Scientist: The target is an SRPBCC domain-containing protein from Caulobacteraceae.

Target sequence: MAVKIEHRIGIAAPANIIWEVMFDVSAWTQWSAIYAEATGEVRFGGSLALTLALPDHPPRPVKATILDWTPDEAIHWKTKGFLMETTRYLEIEKLAETGCLFSNGEIFSGFGTRYLSRSRLRDLREGYGALGEGLKARAEALWRARADEPALAL

Starting binder: SEEDLAELYRLLEEVYAPSGSEEGFAYMRKSKREFPSMTPEEQEALLNRLRFRAMYNAIDNAEEQGLLQQ

Here is the predicted structure of the unmutated complex.
């Protein structure tokens, strides 16, 4: 038994630029919209300590274990809930040199999934949408800044 | 381990066999060949990646077939 929520958004930047923003966990508080605190490292067996702050919900701590990561492509981590395990994912799919599809979501599995309300899942999915918008804005701004540098100096 | 290798083979079949693509077969062959030389951390990360993909695909298939079991 498993439940999935997911949000997808196009980002007009190269995959490595998006990755640079995505990989820096300590900066997630600046752009992610939903992580009020974020510490830890993306490494094999690494842990993240996050504070999930959805609108109209009390902030809650999240302890995450890195399951897998691939530069320019993906970060996956595990969290635990009541009789439940989740796999959270951030993924970049390269569609063109400067155009990617960013997908982020969460798969919930275990007995506890039967206690997830539709409204709770909707609010969380909307939060992941806000994260996607934040990543888009920051990655596109970073790319624009770099694309302008050398041409203007001449 | 032998148990990890058996899981690798099962997961590769589950994730890539339905596509039937040459790219999928090539990836399966490469993964099987390289797995024993990976570090334990690399082996676990690959298994986790395949576990995620298998679960993701299973949810998508069930959604596409949502009324087949009613």
């Amino acid at each position: 038994m498993a439940v999935k929520i997911e949000h997808r958004i196009g980002i007009a930047a190269p995959a490595n630029i998006i990755w640079e923003v995505m990989f820096d966990v300590s900066a997630w508080t600046q752009w992610s919209a939903i992580y009020a605190e974020a510490t830890g490292e993306v490494r094999f067996g690494g842990s993240l300590a996050l504070t999930l702050a959805l609108p109209d919900h009390p902030p809650r701590p999240v302890k995450a274990t890195i399951l897998d990561w691939t530069p320019d492509e993906a970060i996956h981590w595990k969290t635990k809930g009541f009789l439940m395990e989740t796999t959270r994912y951030l993924e970049i799919e390269k569609l063109a040199e400067t155009g990617c599809l960013f997908s982020n979501g969460e798969i919930f599995s275990g007995f506890g999934t039967r206690y997830l309300s539709r409204s709770r899942l909707r609010d969380l999915r909307e939060g992941y949408g806000a994260l996607g918008e934040g990543l888009k804005a920051r990655a596109e701004a970073l790319w624009r800044a770099r694309a302008d540098e050398p041409a203007l100096a001449l | 381990s032998e148990e990890d290798l058996a899981e690798l083979y099962r997961l590769l079949e589950e994730v890539y066999a339905p596509s039937g693509s040459e790219e999928g077969f090539a990836y399966m062959r490469k993964s099987k060949r390289e797995f024993p030389s990976m570090t334990p951390e690399e082996q676990e990360a690959l298994l986790n990646r395949l576990r995620f993909r298998a679960m993701y695909n299973a949810i998508d298939n069930a959604e596409e077939q949502g009324l087949l079991q009613q």

All structures and binding effects here are computed, not measured.

Does the M55->V/Y56->M/I59->E/D60->E variant show enhanced affinity over the starting binder, our first template?

Colleague: No, predicted affinity is greatly diminished, and no reliable pose emerges. In the template's third helix, M55, Y56 and I59 lie against target I107, Y56 hydrogen-bonds to target E6 and R8, and D60 pairs with target K4. Losing the tyrosine's bonds and putting charge beside I107 may both hurt.

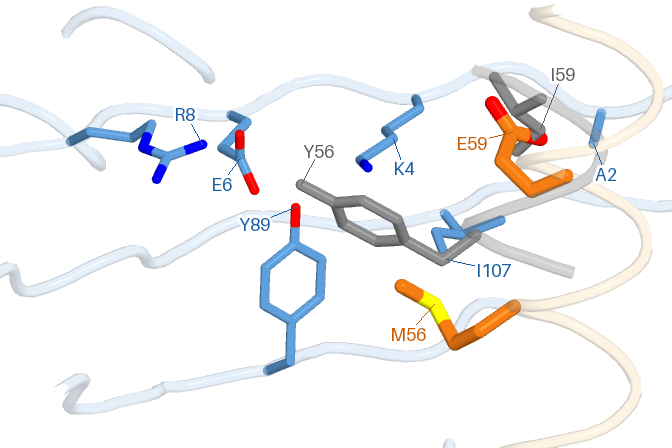
Y56->M and I59->E near target K4, E6, R8 and I107, with old side chains gray, new ones orange and target residues blue. The close-ups each come from a single predicted structure, whose polar contacts are dashed; the text counts only contacts that most of the models share.

Scientist: Tell me if A45->R/M55->Q compromises binding.

Colleague: Yes, predicted binding is badly compromised. Binder A45 normally touches target F44, and M55 touches target I107. Polar glutamine may suit isoleucine poorly, but this step yields no trustworthy pose and cannot separate the two mutations.

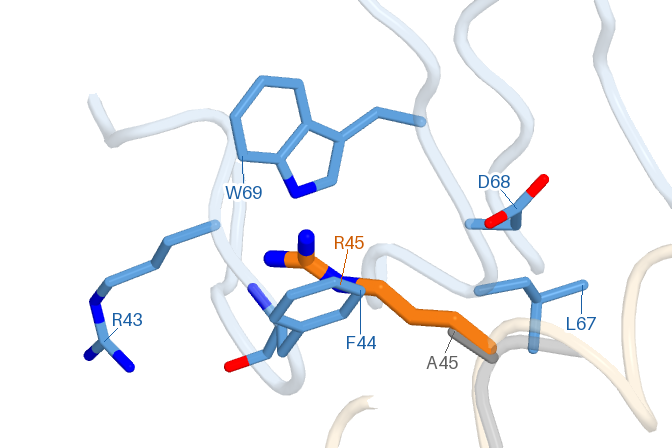
A45->R, overlaid on the template's pose near target F44, D68 and W69.

Scientist: Does K32->R/M55->L tend to improve or spoil binding?

Colleague: It tends to improve predicted binding, and this becomes the template. Binder position 32, in the second helix, makes no lasting target contact with either residue. L55 keeps methionine's contact with target I107. The less flexible leucine may fit more readily, but the contacts don't explain the gain.

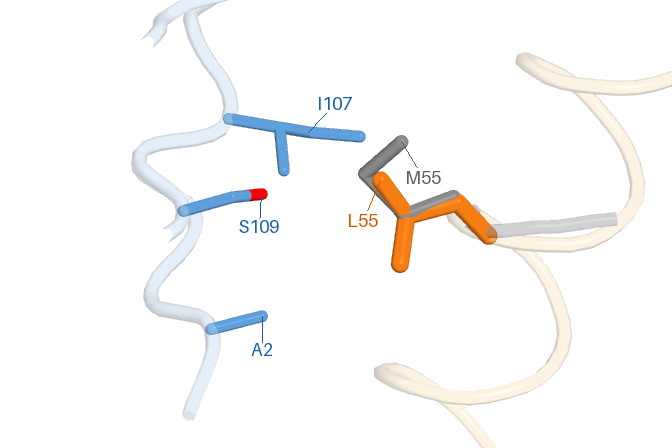
M55->L beside target A2, I107 and S109.

Scientist: What happens to binding if we go with E44->K/R49->Q?

Colleague: It is predicted to get much weaker, with no dependable pose. In the third helix, binder E44 rests against target F44, and R49 forms a salt bridge with target D68. Neutral glutamine cannot keep that charge pair, though the reversal at 44 could also matter.

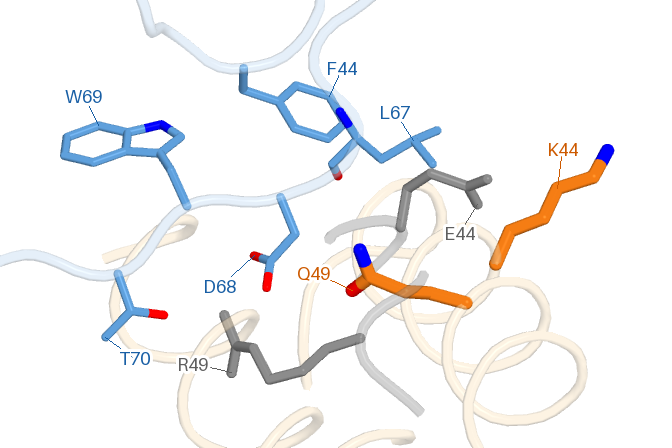
R49->Q and E44->K, overlaid on the template's pose near target F44 and D68.

Scientist: Does E41->M/A45->R/F52->Y/Y56->R enhance affinity over the template?

Colleague: No, modelled affinity falls sharply and the placement is uncertain. The template's E41 and A45 touch target F44, while its F52 and Y56 cover target strands around Y89 and I107. Making that aromatic pair more polar may disturb the packing.

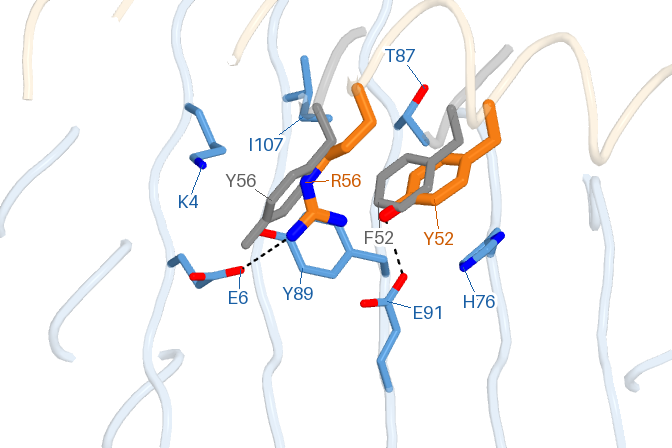
Y56->R and F52->Y among target K4, E6, H76, Y89 and I107.

Scientist: Tell me if F52->T/Y56->Q compromises binding.

Colleague: Yes, severely, and the prediction finds no convincing complex. Binder F52 ordinarily lies on target H76, T87, Y89 and I107, with Y56 sharing the last two. Smaller polar side chains probably cannot replace the broad surfaces of these rings.

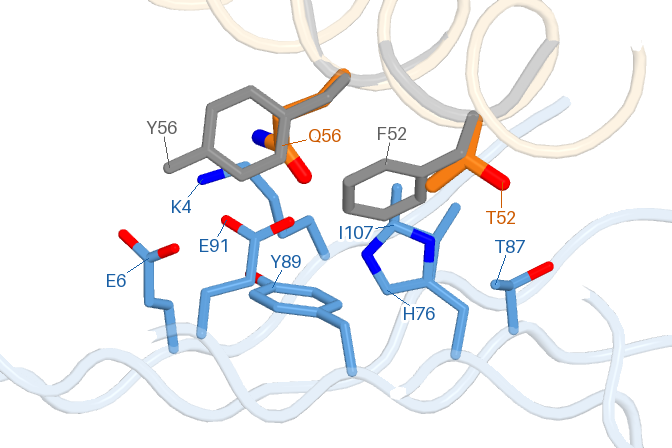
Y56->Q and F52->T, overlaid on the template's pose near target H76, T87, Y89 and I107.

Scientist: Would E44->Q tend to improve or spoil binding?

Colleague: It seems to do neither in the prediction, so the template stays. Glutamine leans on target F44 as glutamate does, suggesting that this contact needs no negative charge.

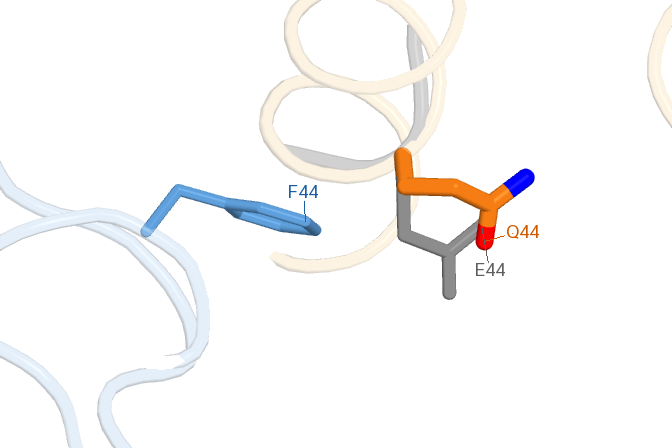
Binder E44->Q beside target F44.

Scientist: What happens with L55->P/Y56->K/I59->A/E63->D?

Colleague: Computed binding gets far weaker, without a settled pose. Binder L55, Y56 and I59 all meet target I107 in the template, while E63 has no regular partner. Proline may distort the helix, and lysine and alanine give up much of its hydrophobic surface.

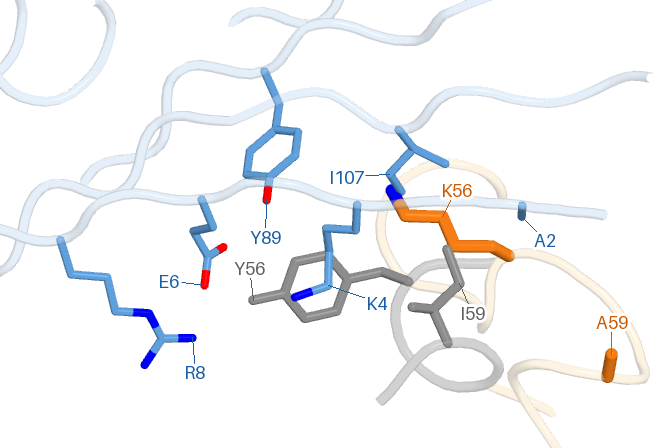
Y56->K and I59->A, overlaid on the template's pose near target K4, Y89 and I107.

Scientist: Does the R49->K/F52->N/R53->K/I59->W variant show enhanced affinity?

Colleague: No, predicted affinity is much diminished, and the binder sits differently. Its positions 49 and 52 lose their stable contacts, 53 switches its salt bridge from target E91 to E93, and 59 keeps only target I107. Conserving the positive charges does not preserve the interface in this combination.

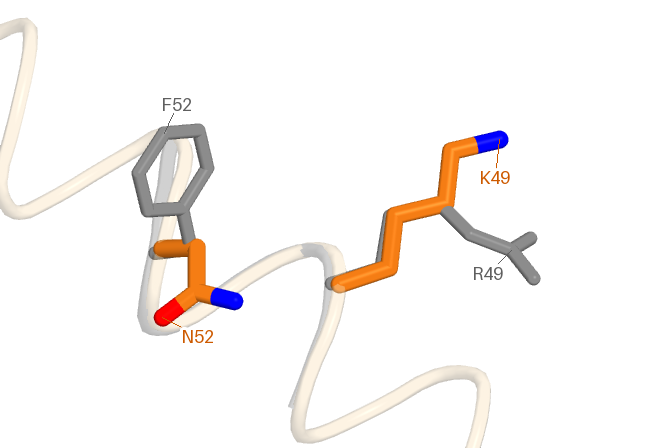
F52->N and R49->K, with the old binder overlaid on the new pose.

Scientist: Tell me if L55->Y compromises binding.

Colleague: Yes, heavily, according to the prediction. Leucine meets target I107, and tyrosine's rigid ring may be too bulky there. Without a reliable pose, crowding remains an inference.

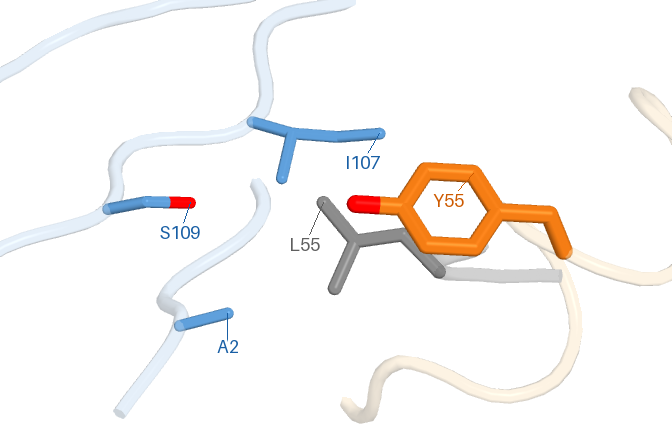
L55->Y near target A2, I107 and S109.

Scientist: Could you tell me whether R49->N tends to improve or spoil binding?

Colleague: It tends to spoil predicted binding badly, leaving no credible pose. Asparagine lacks the reach and charge that let arginine pair with target D68. As the only mutation in this step, it points to that salt bridge as important.

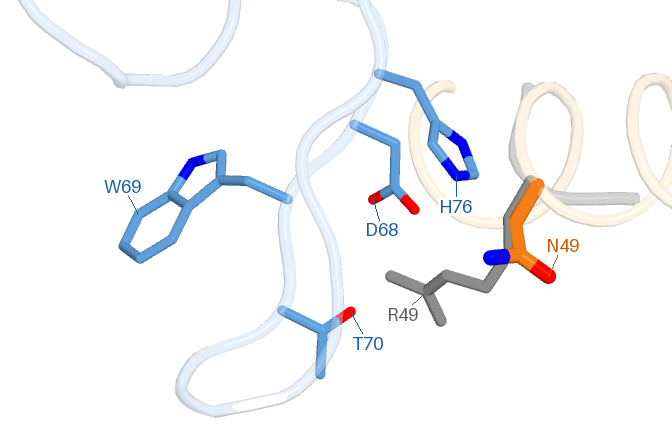
R49->N, overlaid on the template's pose near target D68, W69, T70 and H76.

Scientist: What happens if we go with A45->R alone?

Colleague: Predicted binding improves, giving a new template. Alanine touches only target F44. Arginine keeps that contact, forms a salt bridge with target D68, and lies against target W69 while hydrogen-bonding to its backbone. The earlier losses involving A45->R therefore probably reflect the accompanying mutations.

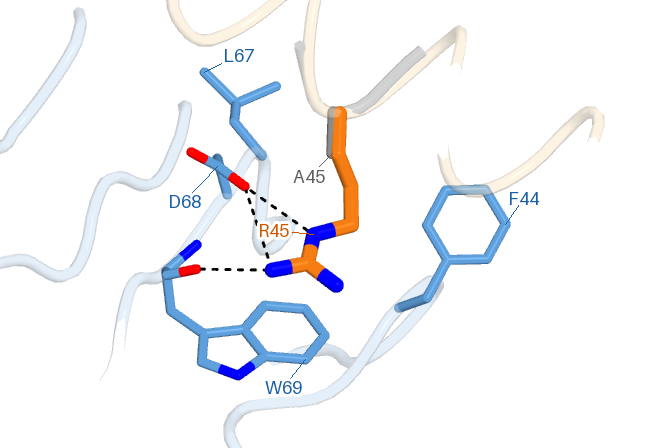
A45->R beside target F44, L67, D68 and W69.

Scientist: Does N48->F/F52->R enhance affinity over this template?

Colleague: No, computed affinity drops steeply and the pose changes. Binder N48 hydrogen-bonds to the backbone of target L67, whereas phenylalanine cannot and only grazes target D68. R52 pairs with target D68 and E91 and still touches H76, but loses T87 and Y89. New salt bridges apparently do not make up for these losses.

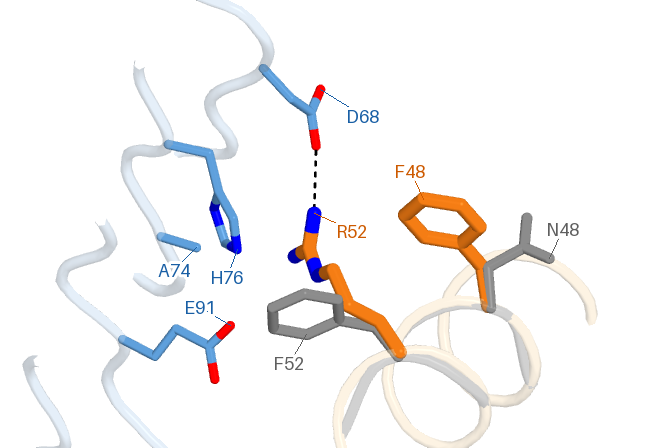
F52->R and N48->F near target D68, H76 and E91, with the old binder overlaid on the new pose.

Scientist: Tell me if L55->F/Q69->D compromises binding.

Colleague: Yes, predicted binding suffers greatly, and the pose is unresolved. The template's Q69 only brushes target R118, whereas L55 sits against target I107. The result echoes L55->Y and suggests that rings fit poorly at 55, although Q69->D may contribute.

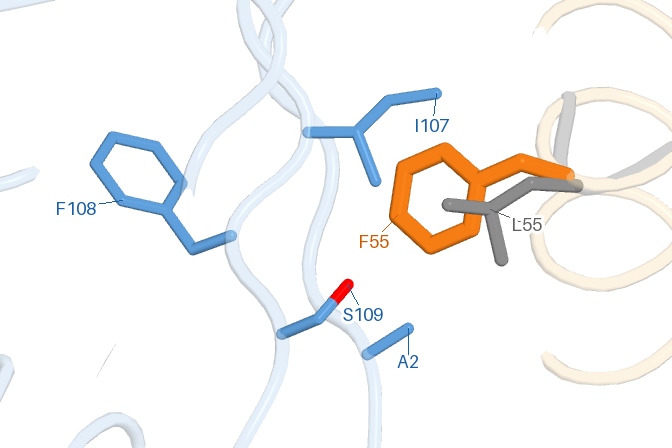
L55->F, overlaid on the template's pose near target A2, I107 and S109.

Scientist: With binder R45 in place, does E44->Q tend to improve or spoil binding?

Colleague: Again it seems to do neither in the prediction. Both side chains touch target F44, and the template keeps its glutamate.

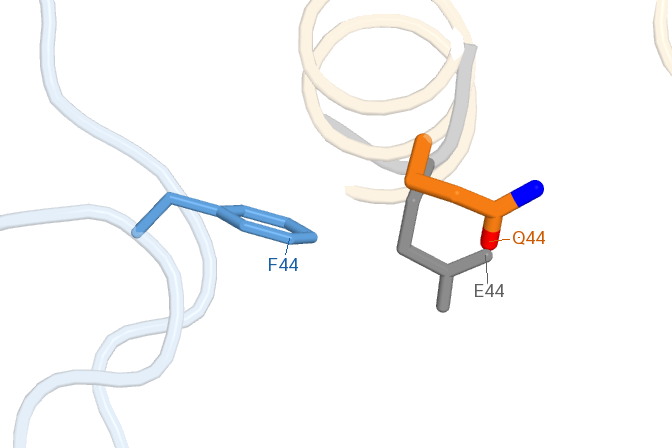
Binder E44->Q next to target F44.

Scientist: What happens to binding with A26->R/I59->V/D60->Q/G66->A?

Colleague: It is predicted to improve, and all four mutations enter the template. Binder V59 keeps target K4 but gives up A2 and I107, and binder F52 also leaves I107. Q60 replaces a salt bridge to target K4 with a hydrogen bond, while the binder's unchanged E63 gains a salt bridge to that lysine. Binder positions 26 and 66 make no consistent target contact before or after, though alanine may steady the helix better than glycine. The rearrangement around K4 may help, but no single mutation can take the credit.

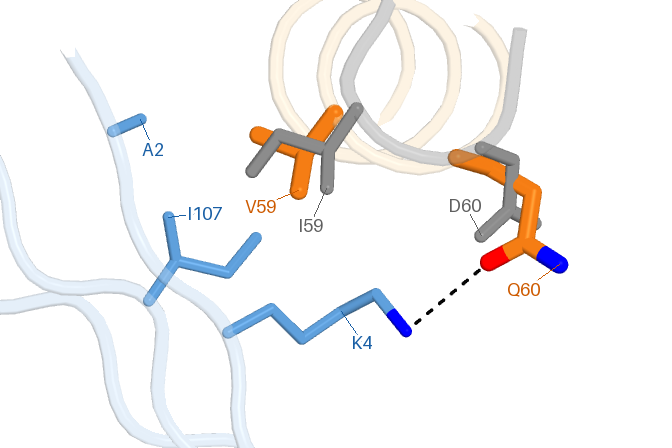
I59->V and D60->Q near target A2, K4 and I107.

Scientist: Does the E41->F/N48->F/F52->H/L55->V variant show enhanced affinity?

Colleague: No, expected affinity is far lower, with no clear pose. These mutations alter contacts with target F44, L67, the Y89 patch and I107, respectively. Losing asparagine's hydrogen bond and making position 52 more polar are plausible causes.

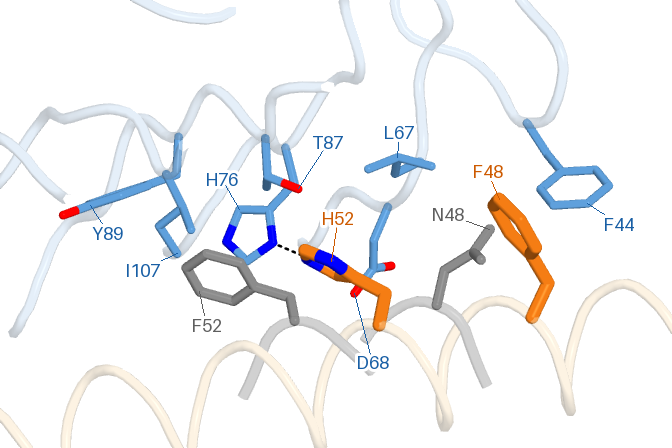
F52->H and N48->F near target L67, H76, T87 and Y89.

Scientist: Tell me if R49->N/E63->A compromises binding.

Colleague: Yes, modelled binding is severely compromised and the placement is unreliable. The mutations remove the charges that pair with target D68 and K4. R49->N is damaging alone in an earlier step, so the share due to E63->A is unclear.

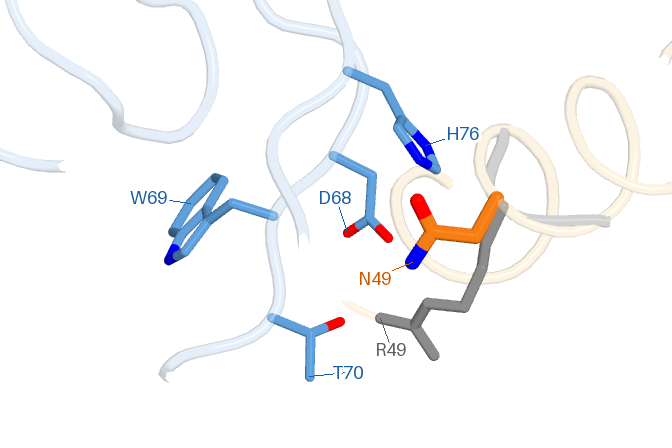
R49->N, overlaid on the template's pose beside target D68 and W69.

Scientist: Does E63->K tend to improve or spoil binding?

Colleague: It tends to spoil predicted binding, by a wide margin. The salt bridge to target K4 disappears, the new lysine finds no stable partner, and the pose shifts. Repulsion between the two lysines may add to the loss.

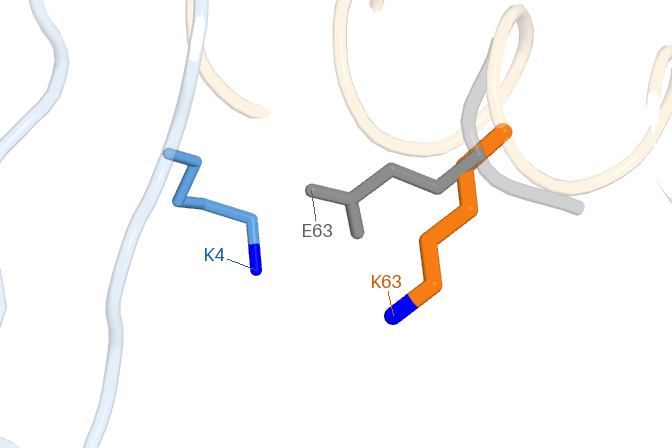
E63->K with target K4.

Scientist: Which design comes out best overall?

Colleague: The template carrying A26->R/K32->R/A45->R/M55->L/I59->V/D60->Q/G66->A. It is predicted to bind far better than the starting binder, with a confidently modelled interface.

Final sequence: SEEDLAELYRLLEEVYAPSGSEEGFRYMRKSRREFPSMTPEEQERLLNRLRFRALYNAVQNAEEQALLQQ

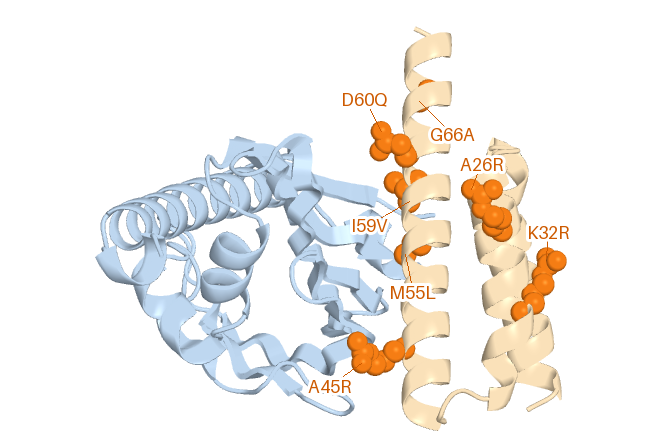
The final complex, with the target pale blue, the binder pale orange and side chains that differ from the start as orange spheres.

Scientist: What does this target want from a binder?

Colleague: The predictions favor a helix laid against the target's strands, with aromatic F52 and Y56 over target Y89 and its neighbors, and leucine at 55 against target I107. On one side, they favor arginines at binder 45 and 49 for target D68, with N48 bonding to the backbone of target L67 and R53 pairing with target E91. On the other, binder V59, Q60 and acidic E63 surround target K4. Binder 41 and 44 rest on target F44, and 44 accepts glutamate or glutamine.

The predictions argue against short, neutral asparagine at 49, a bulky ring at 55 and positive charge at 63. Replacing N48, F52 or Y56 also looks risky, although that evidence comes only from combined mutations.